Side-chain replacements in an antibody Fv against a bacterial plasmid stabilization protein

The target was a bacterial plasmid stabilization protein: MSCKVRYTLAAKEDLKRLFTFLAEHDIQAAKHARKTIATSIQLLEQFPFTCRKAVSDSACLRELVISFGGAGYVALFEIEDNETVTVLAVRHQREDDYH

The starting Fv, with each chain numbered sequentially, was: VH: EVQLVESGGGLVQPGGSLRLSCAASGFLFGYSYMNWVRQAPGKGLEWVGEIGAFYRGYTTHYAESVKGRFTISRDDSKNSLYLQMNSLKTEDTAVYYCARLRPQVVNVWPAKAKKDPWGQGTTVTVSS VL: DIVMTQTPLSLSVTPGQPASISCKSSQSVLDDIVEILVNWVLQKPGQSPQRLIYETSNRDSGVPDRFSGSGSGTDFTLKISRVEAEDVGVYYCMQGYRGTTFGQGTKLEIK

Predicted starting complex, target first:
């Protein structure tokens, strides 16, 4: 199975926000985190259904947990069909909710 | 079956207030952007505003014509969308629809989209 | 704010003849990396609006293949290859990039 991964505008803005926050403290860590996120999201091309459900009553609304350092990131995505995944939001693991 | 049902329309005087409700069923309401769209008699569709899903922090956006007078809210536990309309003007007279309008995507390959349902509308008349 | 401009505003068509509706946006690119996509919505007489085309060129489920959408940049088109009586109503283009805006609408009537 090979899915195309697409983003909402808000999800891309999340990625910019997360990069900018980390880059203010450590630009090299920000670059590594961006690469780690991109690599992990690419795994959704092959294995979107292996990610945990975001809600119990939807098989298609899922979260990808992305390890980075002592914490990580969470990407909320939807499996639109057998060819398409849409990333809806990305947050840092220690954020209480998506922005 | 996906449904949106508006209620709360009526006759109100200029300067008055009115609260519209929209009951949703058949989809994951908390994960959906919700919108209000209106249509004045004999006129086209005019977007009123939106409220984002929980994963967007319920952020609201409004058309300039209603900013400061109208407030969109939601209660995900009741699958309900609301429009509080204050300082009503005669030009606010319209049929008000609630709608689920999906946010724009930024990569342009096709996917089978979910439906974007609209309610049947509720009529608001602002006159003296 | 993105303004969506439709032409014509009214269209009278003999059954079986083609129809074409143009929609132009005031902007073509947002943030230099995102292009505007257009949905097409039909409001039949006495009914609520319903989406026909999403993301410029994709038909919704159940929409006949005589409807097609196309366009890019600032110029978008809805075509009906053979107009039928049930196609009567008002057609709106819309965009949802940062807030939602509708075109003025095009009323389609049968001659």
């Amino acid at each position: 199975m090979s899915c195309k991964v697409r983003y909402t505008l808000a999800a891309k803005e999340d990625l910019k926000r997360l990069f900018t926050f980390l880059a203010e403290h450590d630009i090299q860590a920000a670059k590594h985190a961006r690469k780690t996120i991109a690599t992990s999201i690419q795994l959704l091309e092959q294995f979107p259904f292996t990610c945990r459900k975001a809600v119990s009553d939807s098989a298609c609304l899922r979260e990808l947990v992305i390890s980075f350092g002592g914490a990580g990131y969470v990407a909320l995505f939807e499996i639109e069909d057998n060819e398409t995944v849409t990333v809806l939001a990305v947050r840092h693991q220690r954020e209480d909710d998506y922005h | 079956e996906v449904q949106l049902v508006e209620s709360g329309g009526g006759l109100v005087q200029p300067g008055g207030s009115l609260r519209l409700s929209c009951a949703a069923s058949g989809f994951l309401f908390g994960y959906s952007y919700m919108n209000w769209v209106r249509q004045a008699p004999g006129k086209g569709l005019e977007w009123v505003g939106e409220i984002g899903a929980f994963y967007r922090g319920y952020t609201t956006h409004y058309a300039e014509s209603v900013k400061g007078r109208f407030t969109i809210s939601r209660d995900d536990s009741k699958n309900s969308l609301y429009l509080q309309m204050n300082s009503l003007k005669t030009e606010d007279t319209a049929v008000y629809y609630c709608a689920r309008l999906r946010p724009q995507v930024v990569n342009v390959w096709p996917a089978k989209a979910k439906k974007d349902p609209w309610g049947q509308g509720t009529t608001v008349t602002v006159s003296s | 704010d993105i303004v969506m401009t439709q032409t014509p505003l009214s269209l009278s068509v003999t059954p079986g003849q083609p129809a074409s509706i143009s929609c132009k946006s005031s902007q073509s690119v947002l943030d230099d990396i995102v292009e505007i996509l257009v949905n097409w919505v039909l409001q039949k007489p006495g009914q609520s609006p319903q989406r026909l085309i999403y993301e410029t060129s994709n038909r919704d489920s159940g929409v006949p293949d005589r409807f097609s959408g196309s366009g890019s940049g600032t110029d978008f088109t809805l075509k009906i290859s053979r107009v039928e009586a049930e196609d009567v109503g008002v057609y709106y283009c819309m965009q949802g990039y940062r807030g939602t805006t509708f075109g003025q609408g095009t009323k389609l009537e049968i001659k």

All structures and binding effects described here were predicted by computation, not measured in a laboratory.

The first variant, heavy R56K/A111V, came out behind the starting baseline in the prediction. Heavy R56 had formed a salt bridge with target D14 and hydrogen bonds to the backbone of target A10 and H99, while heavy A111 had rested on target T84. Lysine keeps the charge but lacks arginine's broad hydrogen-bonding group, and valine needs more room than alanine. Either could have mattered, but the variant could not be placed reliably on the target.

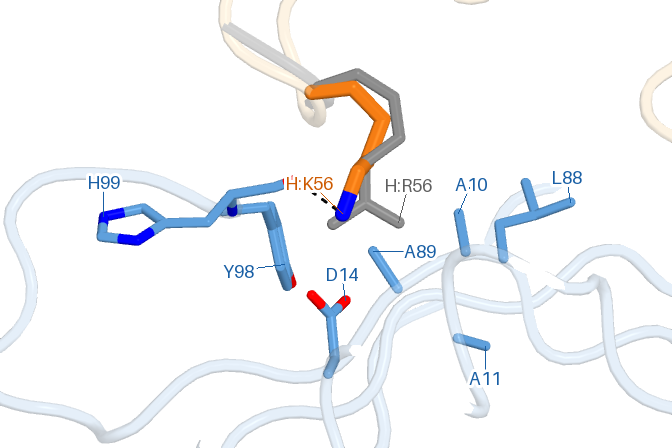
Heavy R56K near target A10, D14 and H99, with the old side chain gray, the new one orange and target residues blue. In every panel, a dashed line is a polar contact in that particular model; the text follows the consensus of the predictions, so the two can differ.

Heavy Y31M left predicted binding about the same. The tyrosine had covered target V55, L61 and L76, whereas methionine kept only L61, and heavy V106 lost its contact with target L9. A flexible nonpolar chain apparently served about as well as the ring, and the baseline stayed.

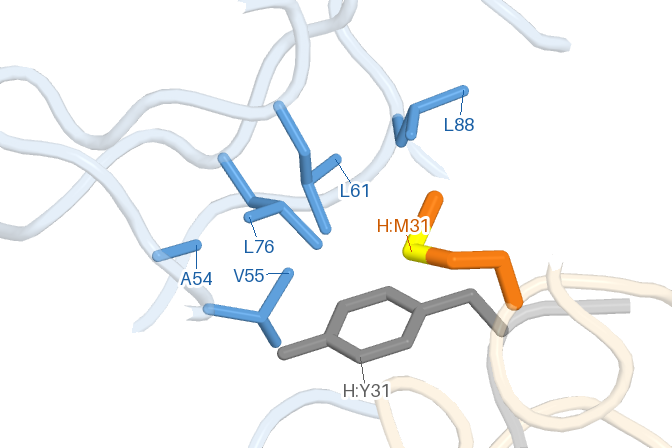
Heavy Y31M beside target V55, L61 and L76.

With heavy L28K, the modelled interaction was essentially unchanged. Leucine had only grazed target V55, D57, S58 and L61, and lysine made a hydrogen bond to the D57 backbone. Such a bond to a loop may do little more than replace one to water. The replacement was not kept.

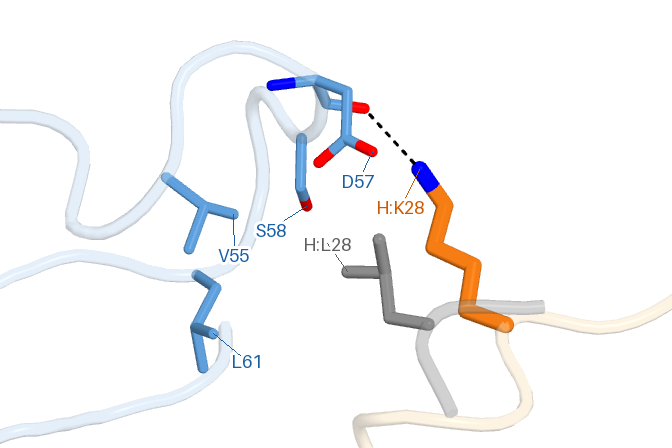
Heavy L28K with target V55, D57, S58 and L61.

Light Y97F came out level with the baseline in the prediction and was set aside. Both rings lay against target L9, suggesting that this nonpolar contact did not need the tyrosine hydroxyl. A new hydrogen bond from the heavy P110 backbone to target T84 brought no evident advantage.

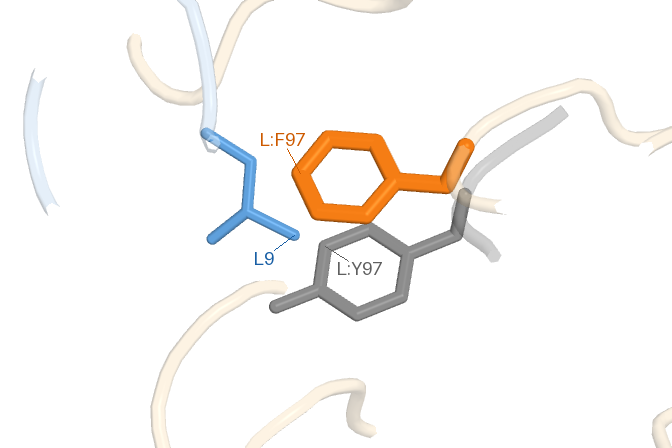
Light Y97F next to target L9.

Heavy Y55L/R56T was predicted to diminish binding sharply. Heavy Y55 had sat against target L76, L88 and Y98, next to the polar network of heavy R56. No dependable bound arrangement emerged. Leucine lacks the ring's broad face and threonine cannot form a salt bridge with target D14, so both replacements may have contributed.

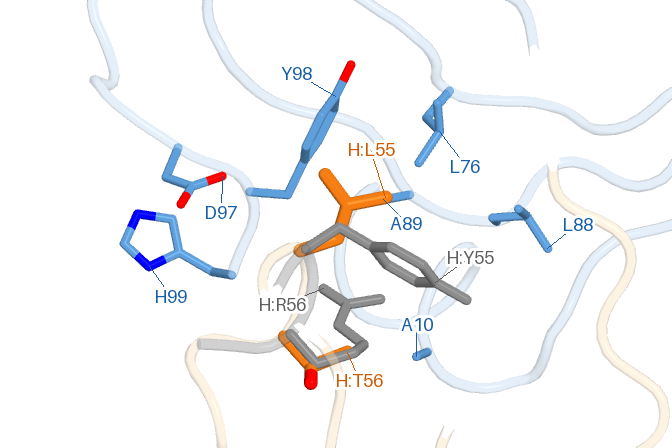
Heavy Y55L/R56T laid onto the earlier design's pose, near target A10, L76, L88 and Y98.

For heavy Y55R/V105L, the modelled interaction got much weaker. Arginine put a charge where tyrosine had met target L76 and L88, and leucine enlarged a side chain that had leaned on target R6. Burying a charge among leucines is usually costly, although the variant's structure was too uncertain to confirm that explanation.

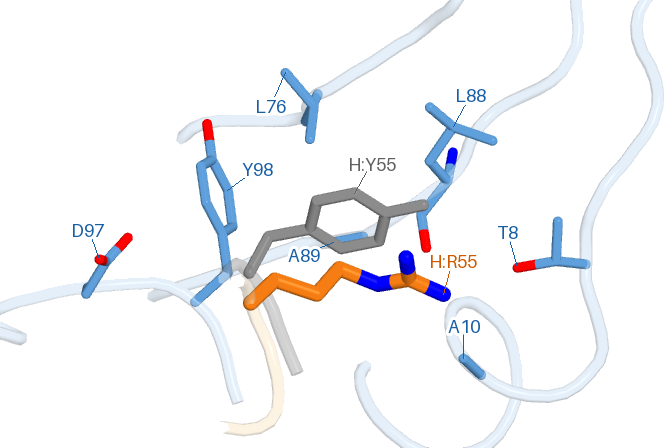
Heavy Y55R among target L76, L88, A89 and Y98.

Heavy F54K/V108A came out ahead in the prediction and became the baseline. Lysine, like phenylalanine, only brushed target D97, and neither residue at heavy 108 held a lasting target contact. Elsewhere, heavy Y55 and R56 gained contact with target A89, and the heavy W109 backbone hydrogen-bonded to target R6. Heavy R102 no longer sat near the like charge of R6, though heavy R56 lost its bond to the target A10 backbone. The benefit may have been indirect, and it could not be assigned to either replacement.

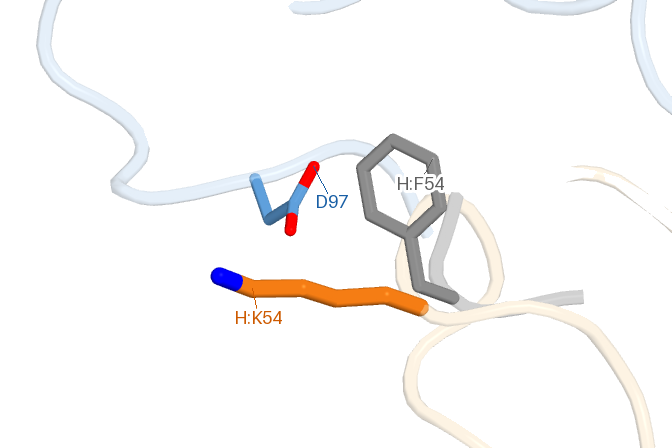
Heavy F54K beside target D97.

Light D31G/R98L made little difference to predicted binding and was not carried forward. Light 31 had no stable target contact before or after, while leucine removed the salt bridge from light R98 to target E13. Heavy R102 gained a bridge to target E78, and heavy Y31 lost touch with target V55. The E13 bridge was perhaps dispensable, or its loss was offset.

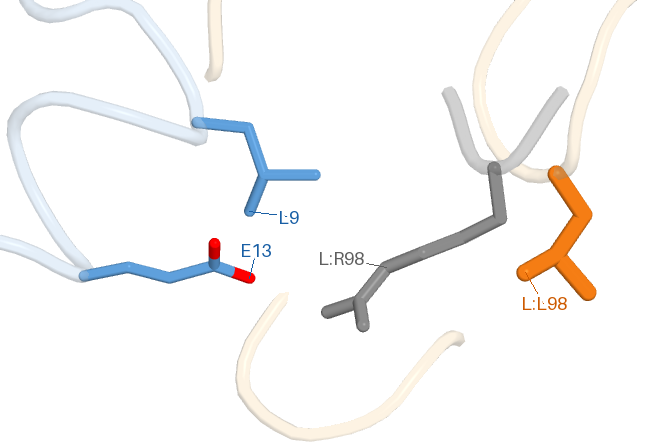
Light R98L near target L9 and E13.

Light Y97W neither boosted nor diminished predicted binding appreciably, so tyrosine stayed. Tryptophan met target L9 just as tyrosine and phenylalanine had. The position seemed to accept any of these aromatic rings without rewarding extra size.

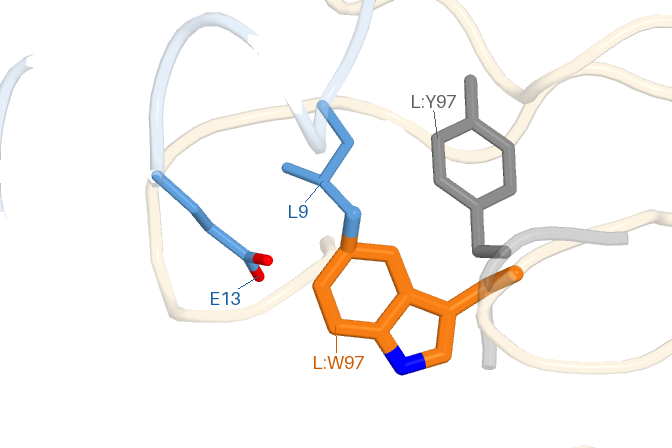
Light Y97W with target L9 and E13.

Heavy Y55P made the modelled interaction weaker. Proline retained target L76 and Y98 but gave up L88 and A89. Its neighbor, heavy R56, also lost contact with target A89 and a hydrogen bond to the target L88 backbone. As a lone replacement, this showed that heavy 55 mattered in its own right, probably because tyrosine both covered the nonpolar strand surface and helped position the arginine.

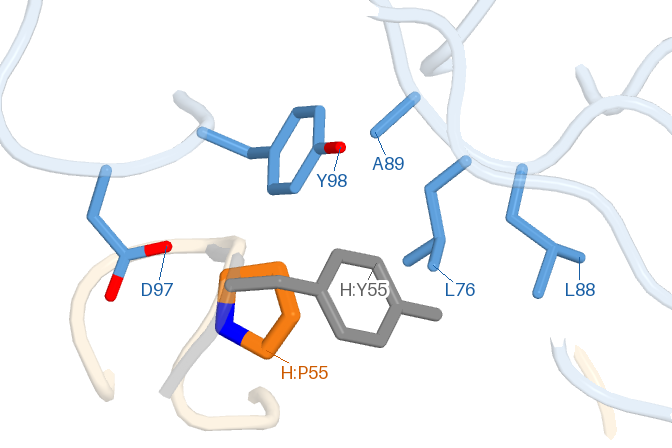
Heavy Y55P against target L76, L88, A89 and Y98.

The variant heavy N107V/light V34W fell behind in the prediction. Asparagine had pressed against target R6, which valine scarcely reached, while tryptophan kept the light chain's contact with target L9 and added K12. Heavy W109 exchanged its backbone bond to target R6 for contact with V5, and heavy R56 exchanged contact with target A89 for a bond to the A10 backbone. A looser fit around R6 was a plausible cause, but the bulky tryptophan could not be excluded.

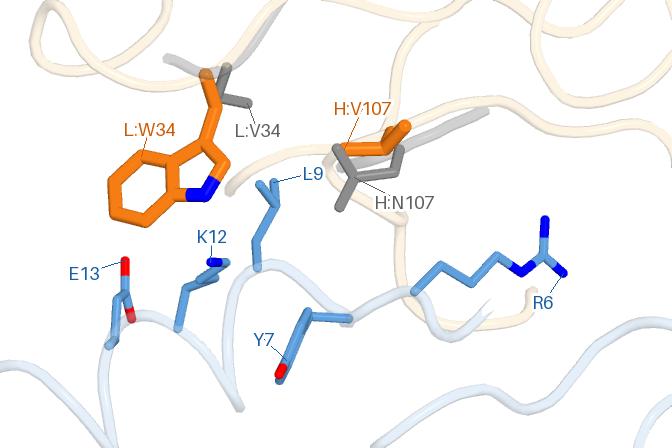
Heavy N107V and light V34W around target R6, L9 and K12.

Heavy Y55W/R56L came out far behind in the prediction, with no trustworthy placement on the target. In the baseline, heavy Y55 had fitted against target L76, L88, A89 and Y98, and heavy R56 had linked target D14 with the backbone of L88 and H99. Leucine can supply none of those polar bonds, and tryptophan may have fitted the tyrosine's site poorly.

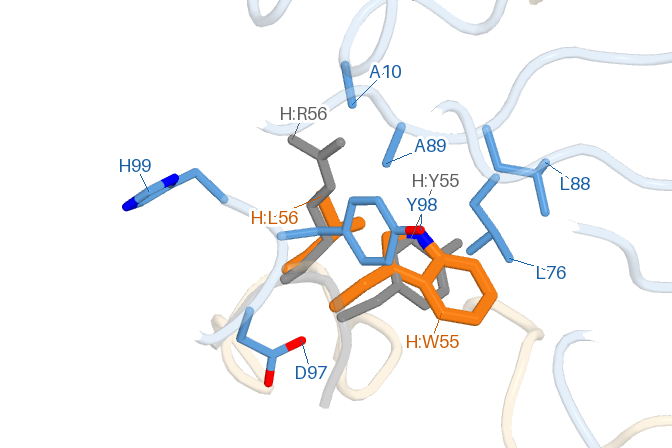
Heavy Y55W/R56L with target L76, L88, A89, Y98 and H99.

Heavy A113V was predicted to boost binding and joined the baseline. Alanine had made no persistent target contact, whereas valine lightly touched target R6 and E80. Heavy R56 meanwhile lost its target L88 backbone bond and its A89 contact, so the contacts did not readily explain the gain. The branched side chain may have filled a little space or steadied CDR-H3, the third heavy-chain binding loop.

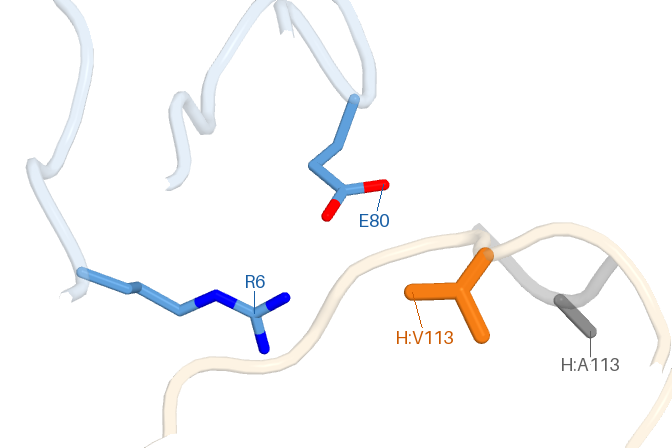
Heavy A113V near target R6 and E80.

With heavy K54R/Y55W, the modelled interaction got weaker. Arginine lost lysine's faint contact with target D97. Tryptophan still covered target L76, L88 and A89, but lost both the packing and the backbone hydrogen bond that tyrosine had made with target Y98. New bonds from heavy R56 to the target L88 backbone and from heavy R102 to target E78 did not compensate. The larger ring may have fitted less well, though the arginine could also have been responsible.

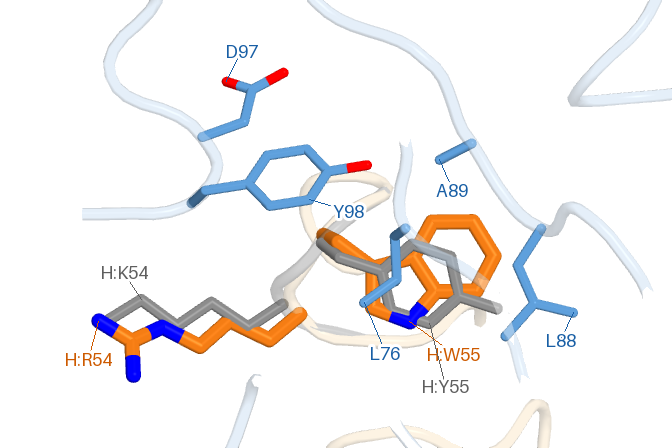
Heavy K54R/Y55W beside target L76, L88, D97 and Y98.

Heavy K54Y/K114P finished roughly even in the prediction, leaving the baseline in place. Tyrosine made fuller contact with target D97, while proline gave up the salt bridge to target E78 and only skimmed E80. Heavy R56 also lost its bond to the target H99 backbone. Heavy R102 picked up a bridge to target E78, which may have covered for the missing lysine.

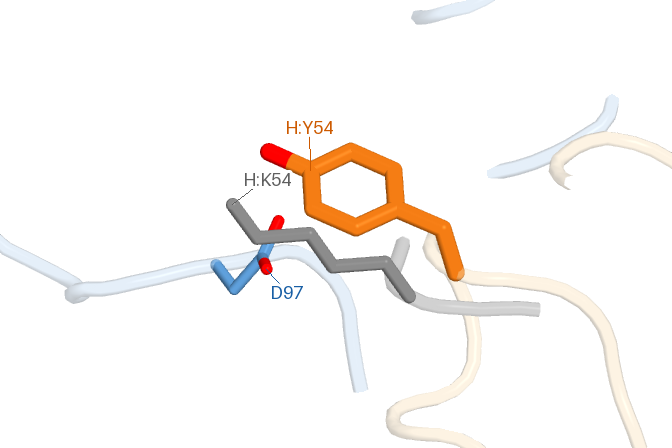
Heavy K54Y next to target D97.

Heavy K54R/N107S greatly diminished predicted binding. Arginine gained a salt bridge with target D97, but serine, while still touching target R6, lost the hydrogen bonds that asparagine had made to the backbone of target V5 and Y7. An amide can both donate and accept bonds along a strand edge, and serine was probably too short to substitute. This fitted the earlier result with heavy N107V, although both variants containing heavy K54R had also fallen behind.

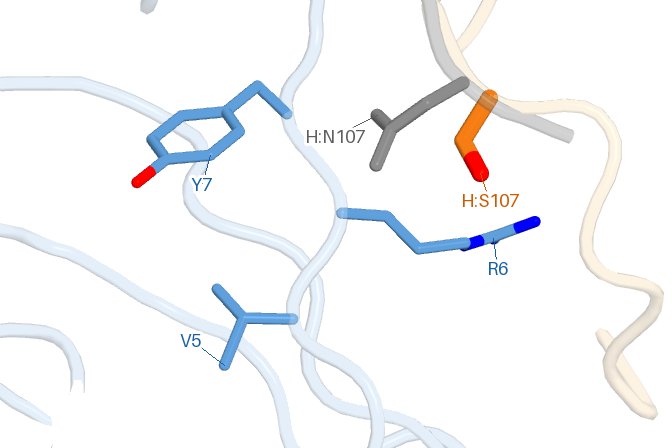
Heavy N107S along target V5, R6 and Y7.

For heavy Y55E/V105N, the modelled interaction became far weaker, and the bound structure was uncertain. Tyrosine had covered the patch around target L76 and L88, and valine had lain along target R6 and Y7. Both replacements introduced polar groups that are costly to take out of water, a likely mismatch for sites that had held largely nonpolar side chains.

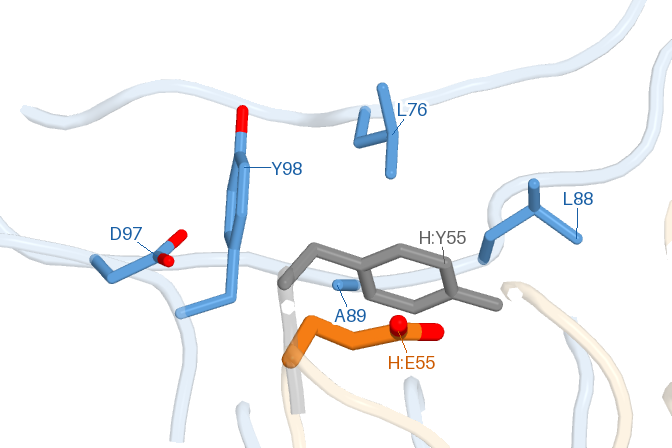
Heavy Y55E among target L76, L88, D97 and Y98.

Heavy G57S/W109I made the modelled interaction stronger and became the baseline. Serine lost glycine's glancing contact with target Y98. Isoleucine stayed against target K4 and R6 but lacked tryptophan's contact with T84 and its backbone bond to R6. Elsewhere, heavy R56 regained target A89 and the L88 backbone bond, and heavy R102 bridged to target E78. The pair may have let the loops settle more favorably, but neither replacement was tested alone.

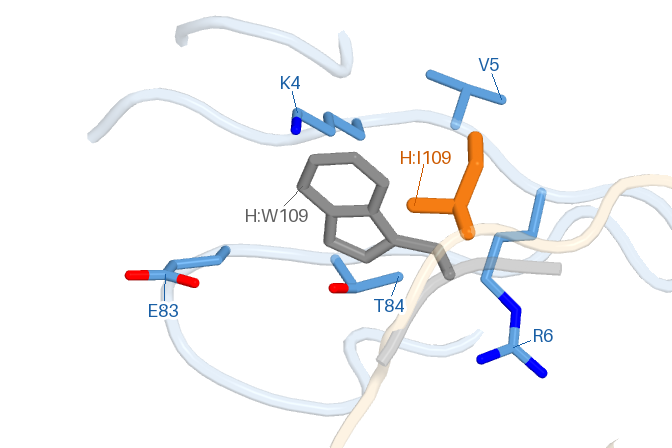
Heavy W109I beside target K4, R6 and T84.

The best design overall carried heavy F54K/G57S/V108A/W109I/A113V with an unchanged light chain, and it came out far ahead of the start in the prediction, with a confidently modelled interface: VH: EVQLVESGGGLVQPGGSLRLSCAASGFLFGYSYMNWVRQAPGKGLEWVGEIGAKYRSYTTHYAESVKGRFTISRDDSKNSLYLQMNSLKTEDTAVYYCARLRPQVVNAIPAKVKKDPWGQGTTVTVSS VL: DIVMTQTPLSLSVTPGQPASISCKSSQSVLDDIVEILVNWVLQKPGQSPQRLIYETSNRDSGVPDRFSGSGSGTDFTLKISRVEAEDVGVYYCMQGYRGTTFGQGTKLEIK

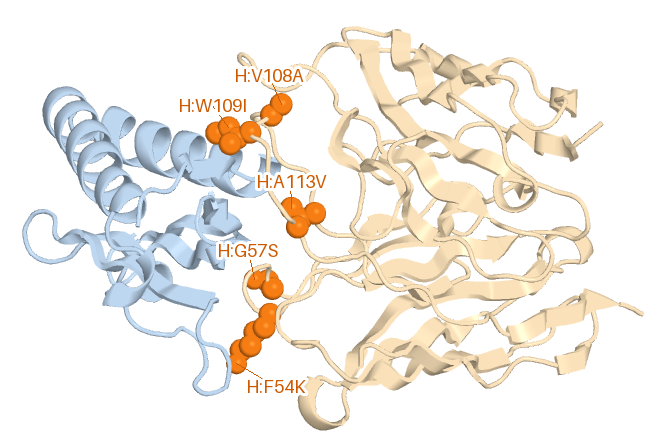
The whole final complex, with the target pale blue, the binder pale orange and side chains that differ from the start as orange spheres.

Against this target, the predictions favored an interface carried mainly by the heavy chain. Tyrosine suited heavy 55, against target L76, L88 and A89, and arginine suited heavy 56, where it reached target D14 and nearby backbone. Every variant that altered either came out behind, though only heavy Y55P isolated one position. Heavy 31 accepted tyrosine or methionine on the adjoining nonpolar patch.

Along target V5 to L9, the favored design used backbone hydrogen bonds from heavy Q104 and V106, nonpolar packing from heavy V105 and the amide of heavy N107. Valine was preferred to alanine at heavy 113, while heavy K54 with A108, and heavy S57 with I109, were supported only as pairs. Complementary charges surrounded this core: heavy R102 and K114 faced the acidic patch of target E78 and E80, and light E55 faced target R6. Light 97 tolerated each aromatic ring tried.

The predictions argued against proline at heavy 55 and, less directly, against charge or a different shape there, shorter side chains at heavy 56, loss of the amide at heavy 107 and arginine at heavy 54. They did not reliably reward an added peripheral hydrogen bond or salt bridge. They favored leaving the central tyrosine, arginine and strand pairing intact while adjusting the loop residues around them.